# Nanobody variants against a Flavobacteriaceae carboxypeptidase-like protein

The target was a carboxypeptidase-like protein from Flavobacteriaceae.

Target sequence: MCVMRFFIITFFFFISLQNFGQSFKMSSLIDDYNRNGEIEGVVFDGENESEPLIFAEVFVKETNMAVVTEIDGSFKLSLKPGKYSLLFSFIGYKSIEIKNIEVSSSSTIKLNQVLNALKIETSISEINTILKAK

Starting nanobody, numbered sequentially along the chain: QLQLVETGGGLVKPGGSLRLSCVVSGFDVRYRSMAWVRQAPGKELEWVSSIFAAAGFTYYEDSVKGRFTISTDNAKNTLYLQMSSLKPEDTAVYYCARPEGWYPDGTLYHWGQGTQVTVSS

Structure prediction before any mutation:
């Protein structure tokens, strides 16, 4: 009775160590190759004949992280499979939110946006509204 | 609860220096684009500088390039504007800002209450 229980306990412990090692190695390899999908695109300046909008923010609500557009207006996000909402913003411009973007493993979604500037009078009014509300 | 609190303004002579601070709560300054903007009396709002700290990305209006430095202290969740070689033209209320999404109440940006910078003899 005691000898058989001892061998069973030792056997489970030995198996657990081997399985842990193999699982860790396989999981790491899978994570590196097959987990992320991509969202990419270009942000354009609606006020300047659709020139690239440099340094625009593309914010991912679910991760609370962002990227900024490059000199050519391009952005790229690498995200785990899931559903995402993107907020496109630039100071002095009206922001745009795109909801329910489904990212799949090893996929690429192309998503271009045009942002339009706020009028100078509108910007002054919005500043006063923000200051009074706070 | 999102808050932006600007401090560090004051009266300074031309050629002087000031460091503005913006203490942020409610989000991590590393992972959002942050900006300094200013408004002189009777003038339109003017963008000054922007930073995206996670990528080390900074950008400046031409008139302040080489004189102003934008930075963050990520441990303190604080945005800075180091201003040097100040000119009378730099006199304004300075605001730190985060680009914001659309809200039904018309709020487009999160702005602090501002800090006054006066450059005068």
């Amino acid at each position: 009775m005691c000898v058989m229980r001892f061998f069973i306990i030792t056997f489970f412990f030995f198996i657990s160590l081997q399985n842990f090692g193999q699982s860790f190695k396989m999981s790491s390899l899978i994570d590196d190759y097959n987990r992320n999908g991509e969202i990419e695109g270009v942000v354009f300046d609606g006020e300047n004949e659709s020139e690239p909008l440099i340094f625009a923010e593309v914010f991912v609500k679910e991760t609370n992280m962002a990227v900024v557009t490059e000199i050519d207006g391009s952005f790229k996000l690498s995200l785990k499979p899931g559903k995402y909402s993107l907020l496109f913003s630039f100071i002095g411009y009206k922001s745009i939110e795109i909801k329910n973007i489904e990212v799949s493993s090893s996929s690429t979604i192309k998503l271009n946006q045009v942002l339009n500037a706020l009028k100078i009078e509108t910007s002054i009014s919005e500043i006063n509204t923000i200051l009074k509300a706070k | 609860q999102l808050q932006l609190v600007e401090t560090g303004g004051g009266l300074v002579k031309p050629g002087g220096s000031l460091r503005l601070s913006c203490v942020v709560s409610g989000f991590d300054v590393r992972y959002r684009s942050m900006a300094w903007v200013r408004q002189a009396p009777g003038k339109e709002l003017e963008w000054v500088s922007s930073i995206f700290a996670a990528a080390g990305f900074t950008y400046y209006e031409d008139s302040v390039k080489g004189r102003f430095t934008i930075s963050t202290d990520n441990a303190k969740n604080t945005l800075y504007l180091q201003m040097s070689s100040l000119k009378p033209e730099d006199t304004a209320v300075y605001y730190c800002a985060r680009p914001e999404g659309w809200y039904p109440d018309g709020t487009l940006y999160h702005w602090g209450q501002g800090t006054q910078v006066t450059v005068s003899s």

All structures and shifts in binding here were predicted, not measured.

## R32N

Set against its parent, the starting nanobody, R32N was predicted to bind far worse. In CDR1, Arg32 had formed a salt bridge with target Glu57 and rested against Phe59. The mutant could not be placed reliably, perhaps because asparagine is shorter and uncharged.

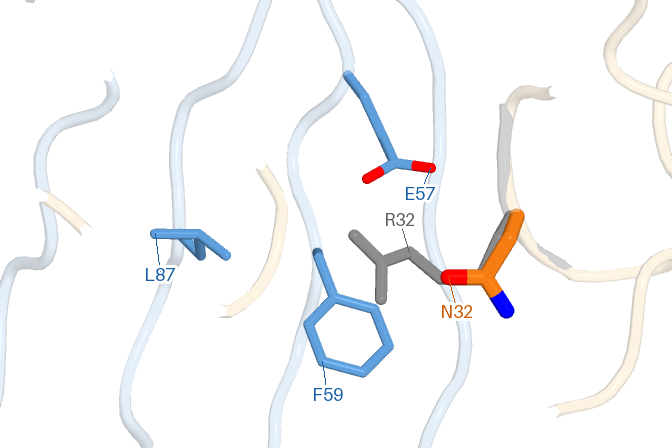
R32N on the parent's pose, with the old side chain gray, the new one orange and target Glu57, Phe59 and Leu87 blue. Throughout, dashed lines are the polar contacts of just the one model drawn; some don't hold up in repeat predictions, and the text doesn't count them.

## W102A

Of the parent and W102A, the better predicted binder was the mutant, which became the new parent. In CDR3, Trp102 had only grazed target Ser95, and alanine just brushed target Leu87. The nanobody shifted, losing contacts from Leu108 to target Glu126 and from Trp111 to target Ile127. Shedding a bulky ring may have allowed a better fit.

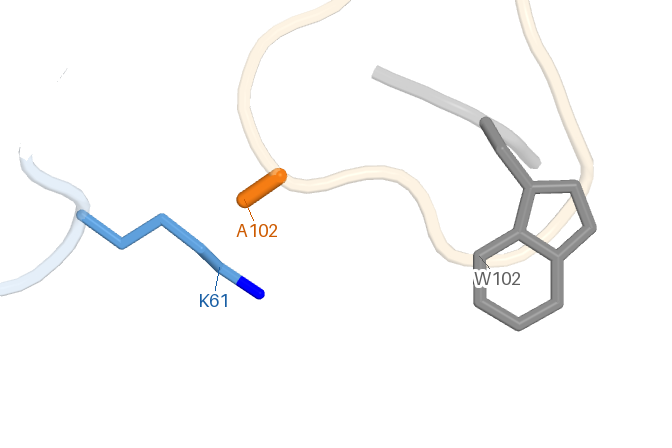
W102A near target Lys61, with the old nanobody laid onto the new pose.

## S33H

S33H seemed to hurt predicted binding badly. Ser33 in CDR1 had held target Glu57 through hydrogen bonds, including a backbone one. Histidine yielded no dependable model of the complex, suggesting that its ring crowded this polar spot.

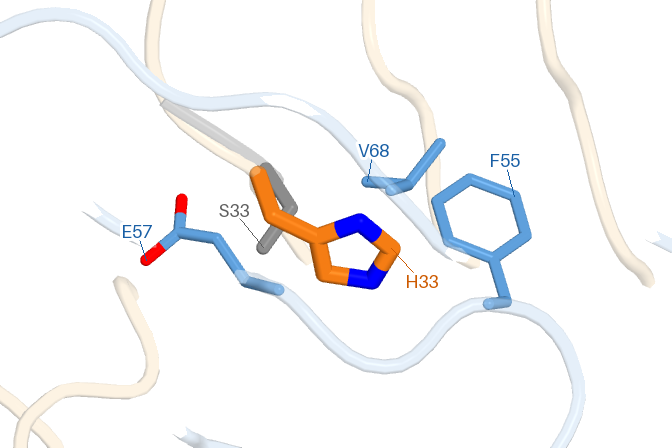
S33H on the parent's pose, beside target Phe55, Glu57 and Val68.

## F57E

Compared with the parent, F57E was far inferior in computed binding. The nanobody's Phe57, in CDR2, had lain against target Phe55 and Val68. No convincing arrangement emerged with glutamate, whose charge probably suited that hydrophobic patch poorly.

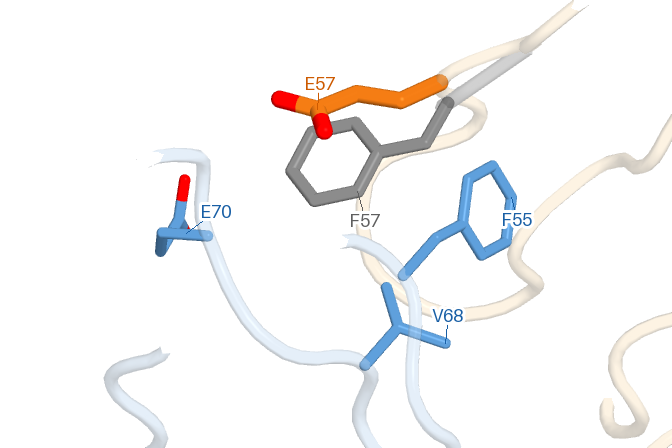
F57E on the parent's pose, beside target Phe55, Val68 and Glu70.

## S33K

Between the parent and S33K, the prediction strongly favored the parent. Serine had hydrogen-bonded to target Glu57, whereas lysine left the binding mode uncertain. Even a complementary charge apparently could not make up for the added size.

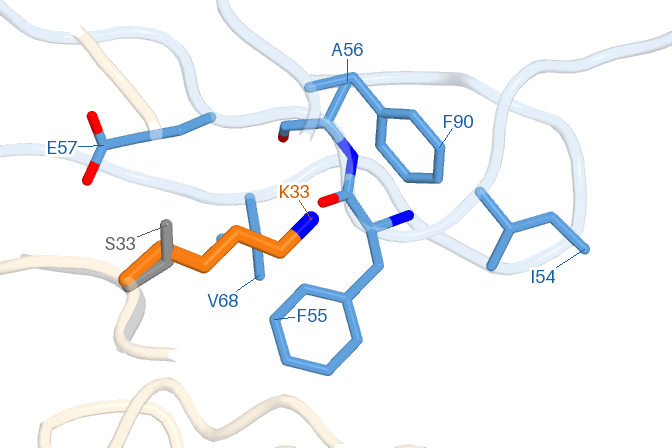
S33K on the parent's pose, with target residues including Phe55, Glu57 and Phe90.

## L108Y

L108Y appeared to help modelled binding and was carried forward. Leu108 in CDR3 had scarcely reached target Ile130. Tyrosine lay against Ile130 and Lys132 and hydrogen-bonded to the latter, so its reach and hydroxyl may both have helped. Elsewhere, nanobody Leu45 met target Ile127 and nanobody Thr107 bonded to the target's Ser95 backbone, though Ser33 lost a hydrogen bond to target Glu57.

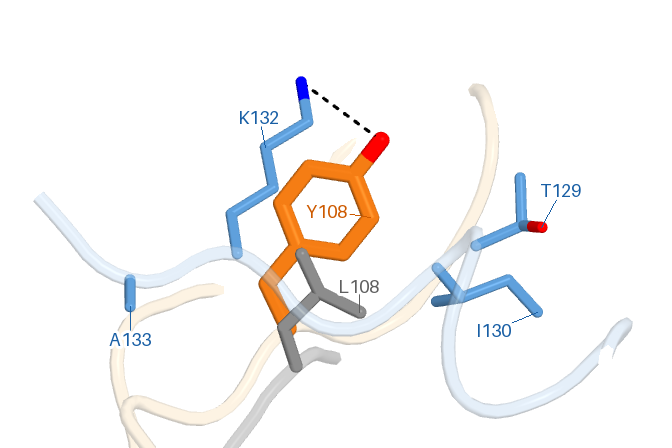
L108Y beside target Thr129, Ile130, Lys132 and Ala133.

## A102K

Set against the updated parent, A102K was inferior in predicted binding. By now the nanobody's Ala102 nestled against target Ser95 and Ile96. Lysine found no lasting partner, the pose moved, and nanobody Thr107 lost its packing against Ser95. With the tryptophan result, this suggested that position 102 preferred something small.

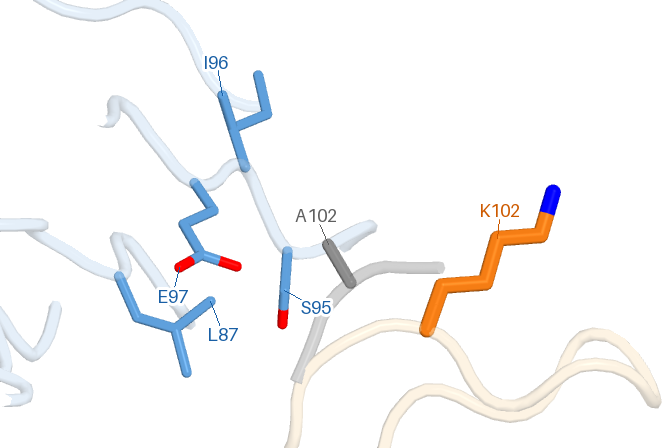
A102K beside target Leu87, Ser95, Ile96 and Glu97.

## F52L

Of the parent and F52L, the parent was by far the better modelled binder. Phe52 in CDR2 had covered target Ala66, Val67 and Val68. Leucine produced no trustworthy placement, possibly because it lacked a flat face to lay along this strand.

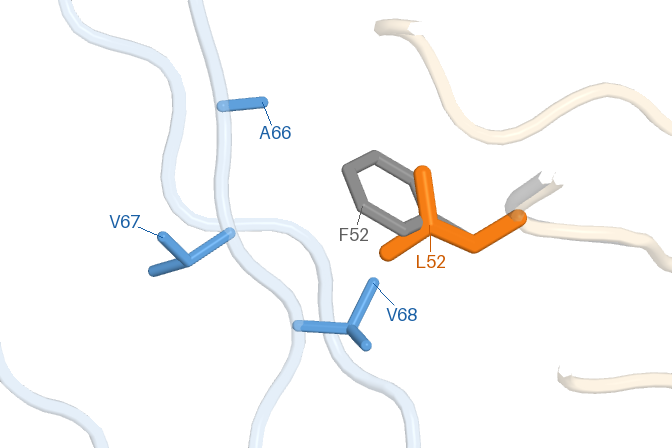
F52L on the parent's pose, beside target Ala66, Val67 and Val68.

## P99Y

P99Y looked very damaging to predicted binding. Pro99 in CDR3 had sat against target Ser89, while tyrosine only skimmed Glu57, Ser89, Phe90, Tyr93 and Ser95. The nanobody moved, making new contacts with target Ala66, Phe55 and Ile91, but its Tyr31, Ser33 and Val37 lost their packing against target Met65, Glu57 and Ile91, respectively. The larger ring probably forced a poorer fit.

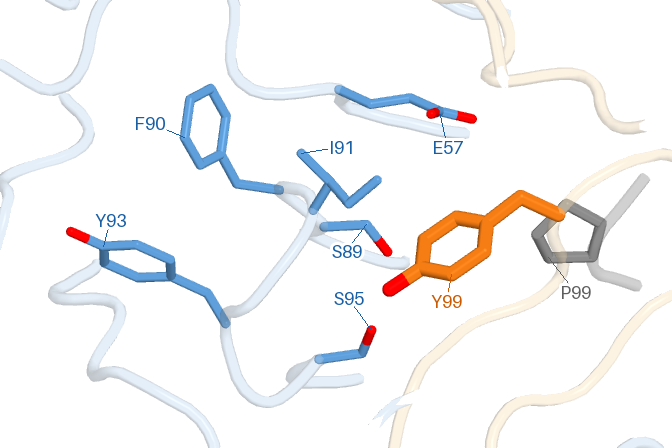
P99Y near target Glu57, Ser89 and Tyr93, with the old nanobody laid onto the new pose.

## F52M

Next to the parent, F52M fell far short in computed binding. Replacing the ring that covered target Ala66 through Val68 left no reliable complex. As with leucine, being hydrophobic was apparently not enough.

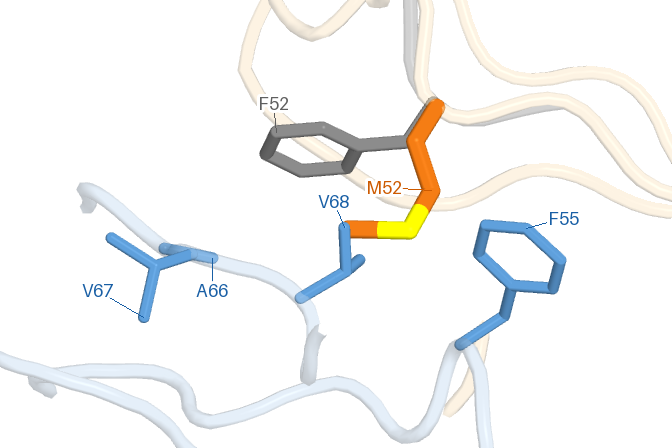
F52M on the parent's pose, beside target Phe55, Ala66, Val67 and Val68.

## R32L

Between the parent and R32L, the parent was expected to bind much better. Leucine could in principle touch target Phe59, but could not replace arginine's salt bridge to Glu57. That may explain why the mutant had no clear docking position.

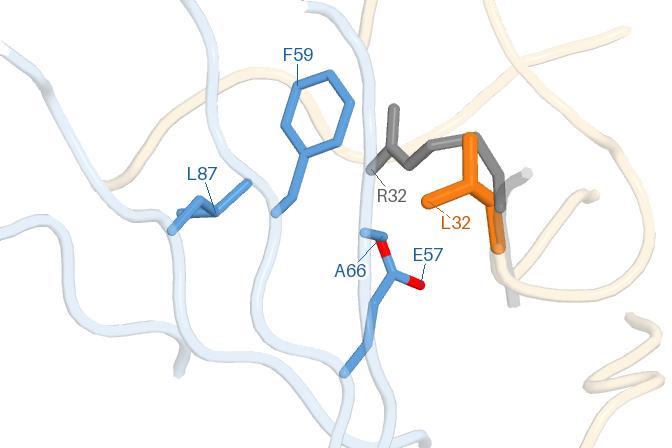
R32L beside target Glu57, Phe59, Ala66 and Leu87.

## T107Y

T107Y seemed to weaken predicted binding sharply. Thr107 in CDR3 had fitted against target Lys94 and Ser95, hydrogen-bonding to the latter's backbone. With tyrosine the complex was poorly defined, plausibly because the ring was too large for so close an approach.

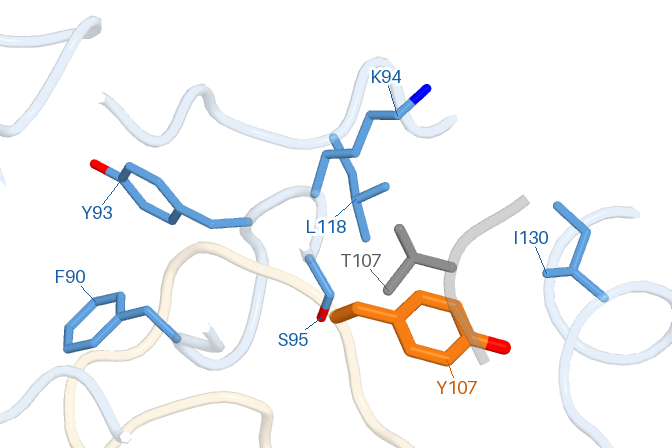
T107Y on the parent's pose, with target residues including Tyr93, Lys94 and Ser95.

## Y109M

Compared with the parent, Y109M was predicted to bind less well. Methionine kept this CDR3 position's contacts with target Ile91 and Leu131 but lost the hydrogen bond to the Phe90 backbone. The pose shifted, and target Ser95 lost its packing with nanobody Ala102 and its hydrogen bond with Thr107. Tyrosine's hydroxyl may have helped position the loop.

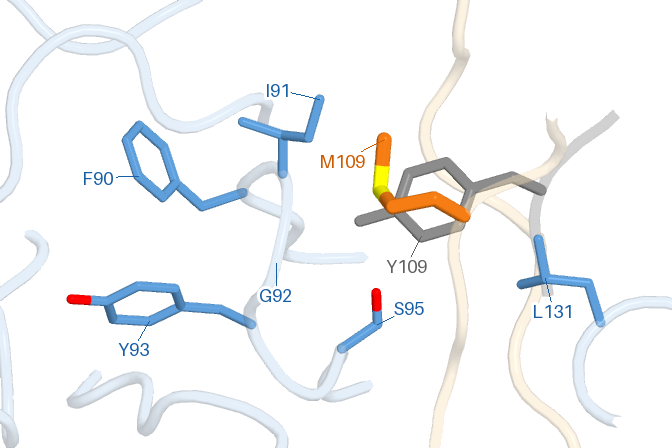
Y109M with target residues including Phe90, Ile91 and Leu131.

## F52Y

Of the parent and F52Y, the parent was the much stronger predicted binder. Adding just a hydroxyl to the ring facing target Ala66 through Val68 left the nanobody without a credible placement. The site may have had no room or hydrogen-bonding partner for it.

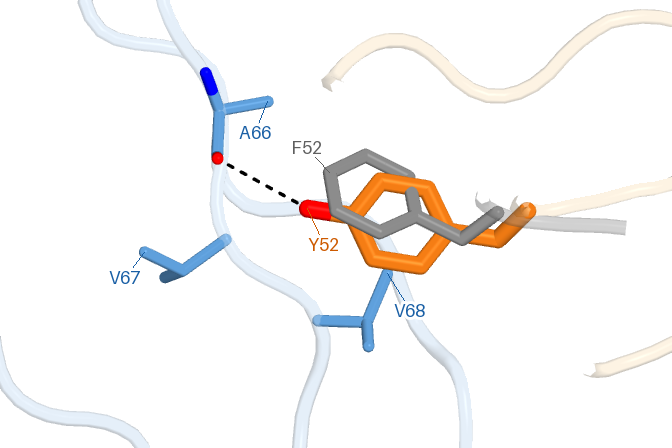
F52Y beside target Ala66, Val67 and Val68.

## Y59F

Y59F appeared to cost a great deal of modelled binding. Both rings at this CDR2 position touched target Phe55, although nanobody Ala102 lost contact with target Ser95. The contacts did not explain so large a drop.

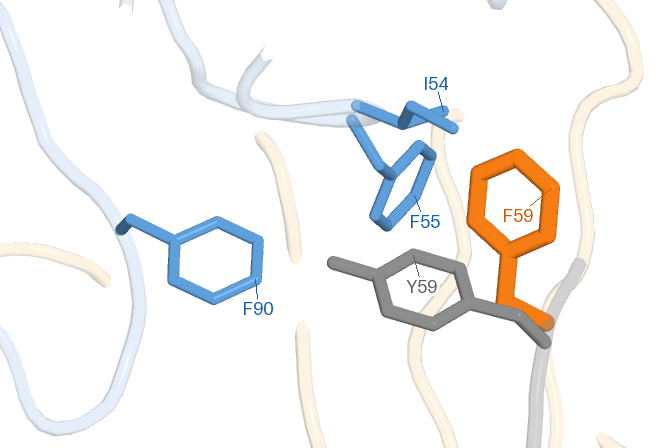
Y59F beside target Ile54, Phe55 and Phe90.

## F57I

Set against the parent, F57I was far superior in predicted binding and took its place. Isoleucine kept the contact with target Phe55 and gave up Val68. Meanwhile, nanobody Ser33 gained contact with Phe55 and recovered its hydrogen bond to target Glu57, and framework Tyr95 met target Leu131. A smaller side chain that stayed hydrophobic, unlike glutamate, may have let the interface settle more closely.

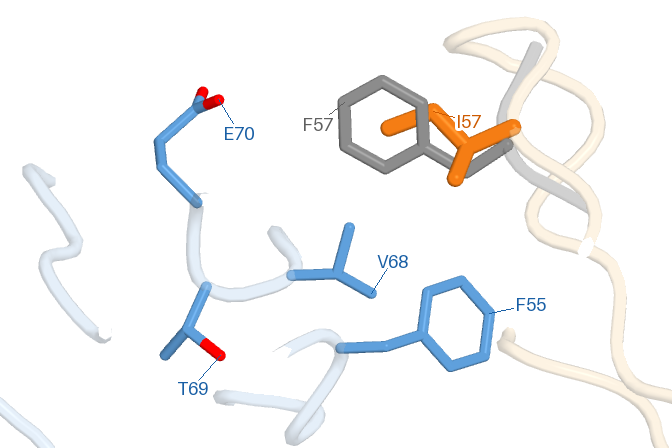
F57I beside target Phe55, Val68, Thr69 and Glu70.

## R32F

Between the new parent and R32F, the prediction heavily favored the parent. Arg32 had still paired with target Glu57 and leaned on Phe59, whereas the mutant had no well-defined binding mode. Asparagine, leucine and phenylalanine all lacked the positive charge, the likeliest common cause.

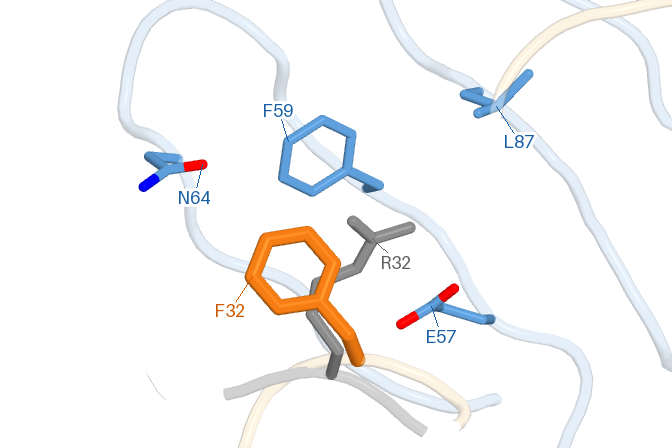
R32F beside target Glu57, Phe59, Asn64 and Leu87.

## The resulting design

The best design combined W102A, L108Y and F57I. It was predicted to bind far better than the starting nanobody, and its interface was modelled with confidence.

Final sequence: QLQLVETGGGLVKPGGSLRLSCVVSGFDVRYRSMAWVRQAPGKELEWVSSIFAAAGITYYEDSVKGRFTISTDNAKNTLYLQMSSLKPEDTAVYYCARPEGAYPDGTYYHWGQGTQVTVSS

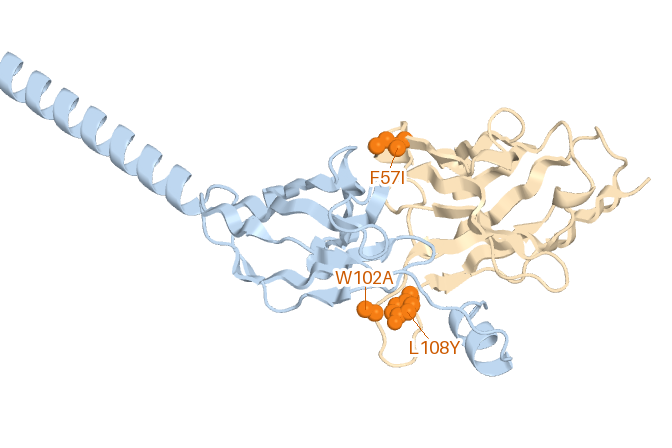
The final complex, with the target pale blue, the nanobody pale orange and the side chains changed by W102A, L108Y and F57I as orange spheres.

## What this target wants from a binder

Around target Glu57, the predictions favored arginine at nanobody position 32 for a salt bridge and a small, hydrogen-bonding serine at 33. The patch formed by target Phe55 and Ala66 through Val68 was best served by Phe52, Ile57 and Tyr59 in CDR2. Nanobody framework residues Val37 and Trp47 covered target Ile91, though neither was varied.

In CDR3, the predictions preferred compact residues at 99, 102 and 107 (proline, alanine and threonine) and tyrosines at 108 and 109. Tyr109 combined packing with hydrogen bonds to the target backbone. Tyr108 ended up against target Lys94, Ser95 and Leu118, so its benefit may not depend on its earlier bond to Lys132.

The predictions argued against removing the charge at nanobody position 32, placing an acid at 57, enlarging 33, 99, 102 or 107, and giving up the tyrosine at 59 or 109. At 52, even the conservative alternatives leucine, methionine and tyrosine were predicted to bind far worse than phenylalanine.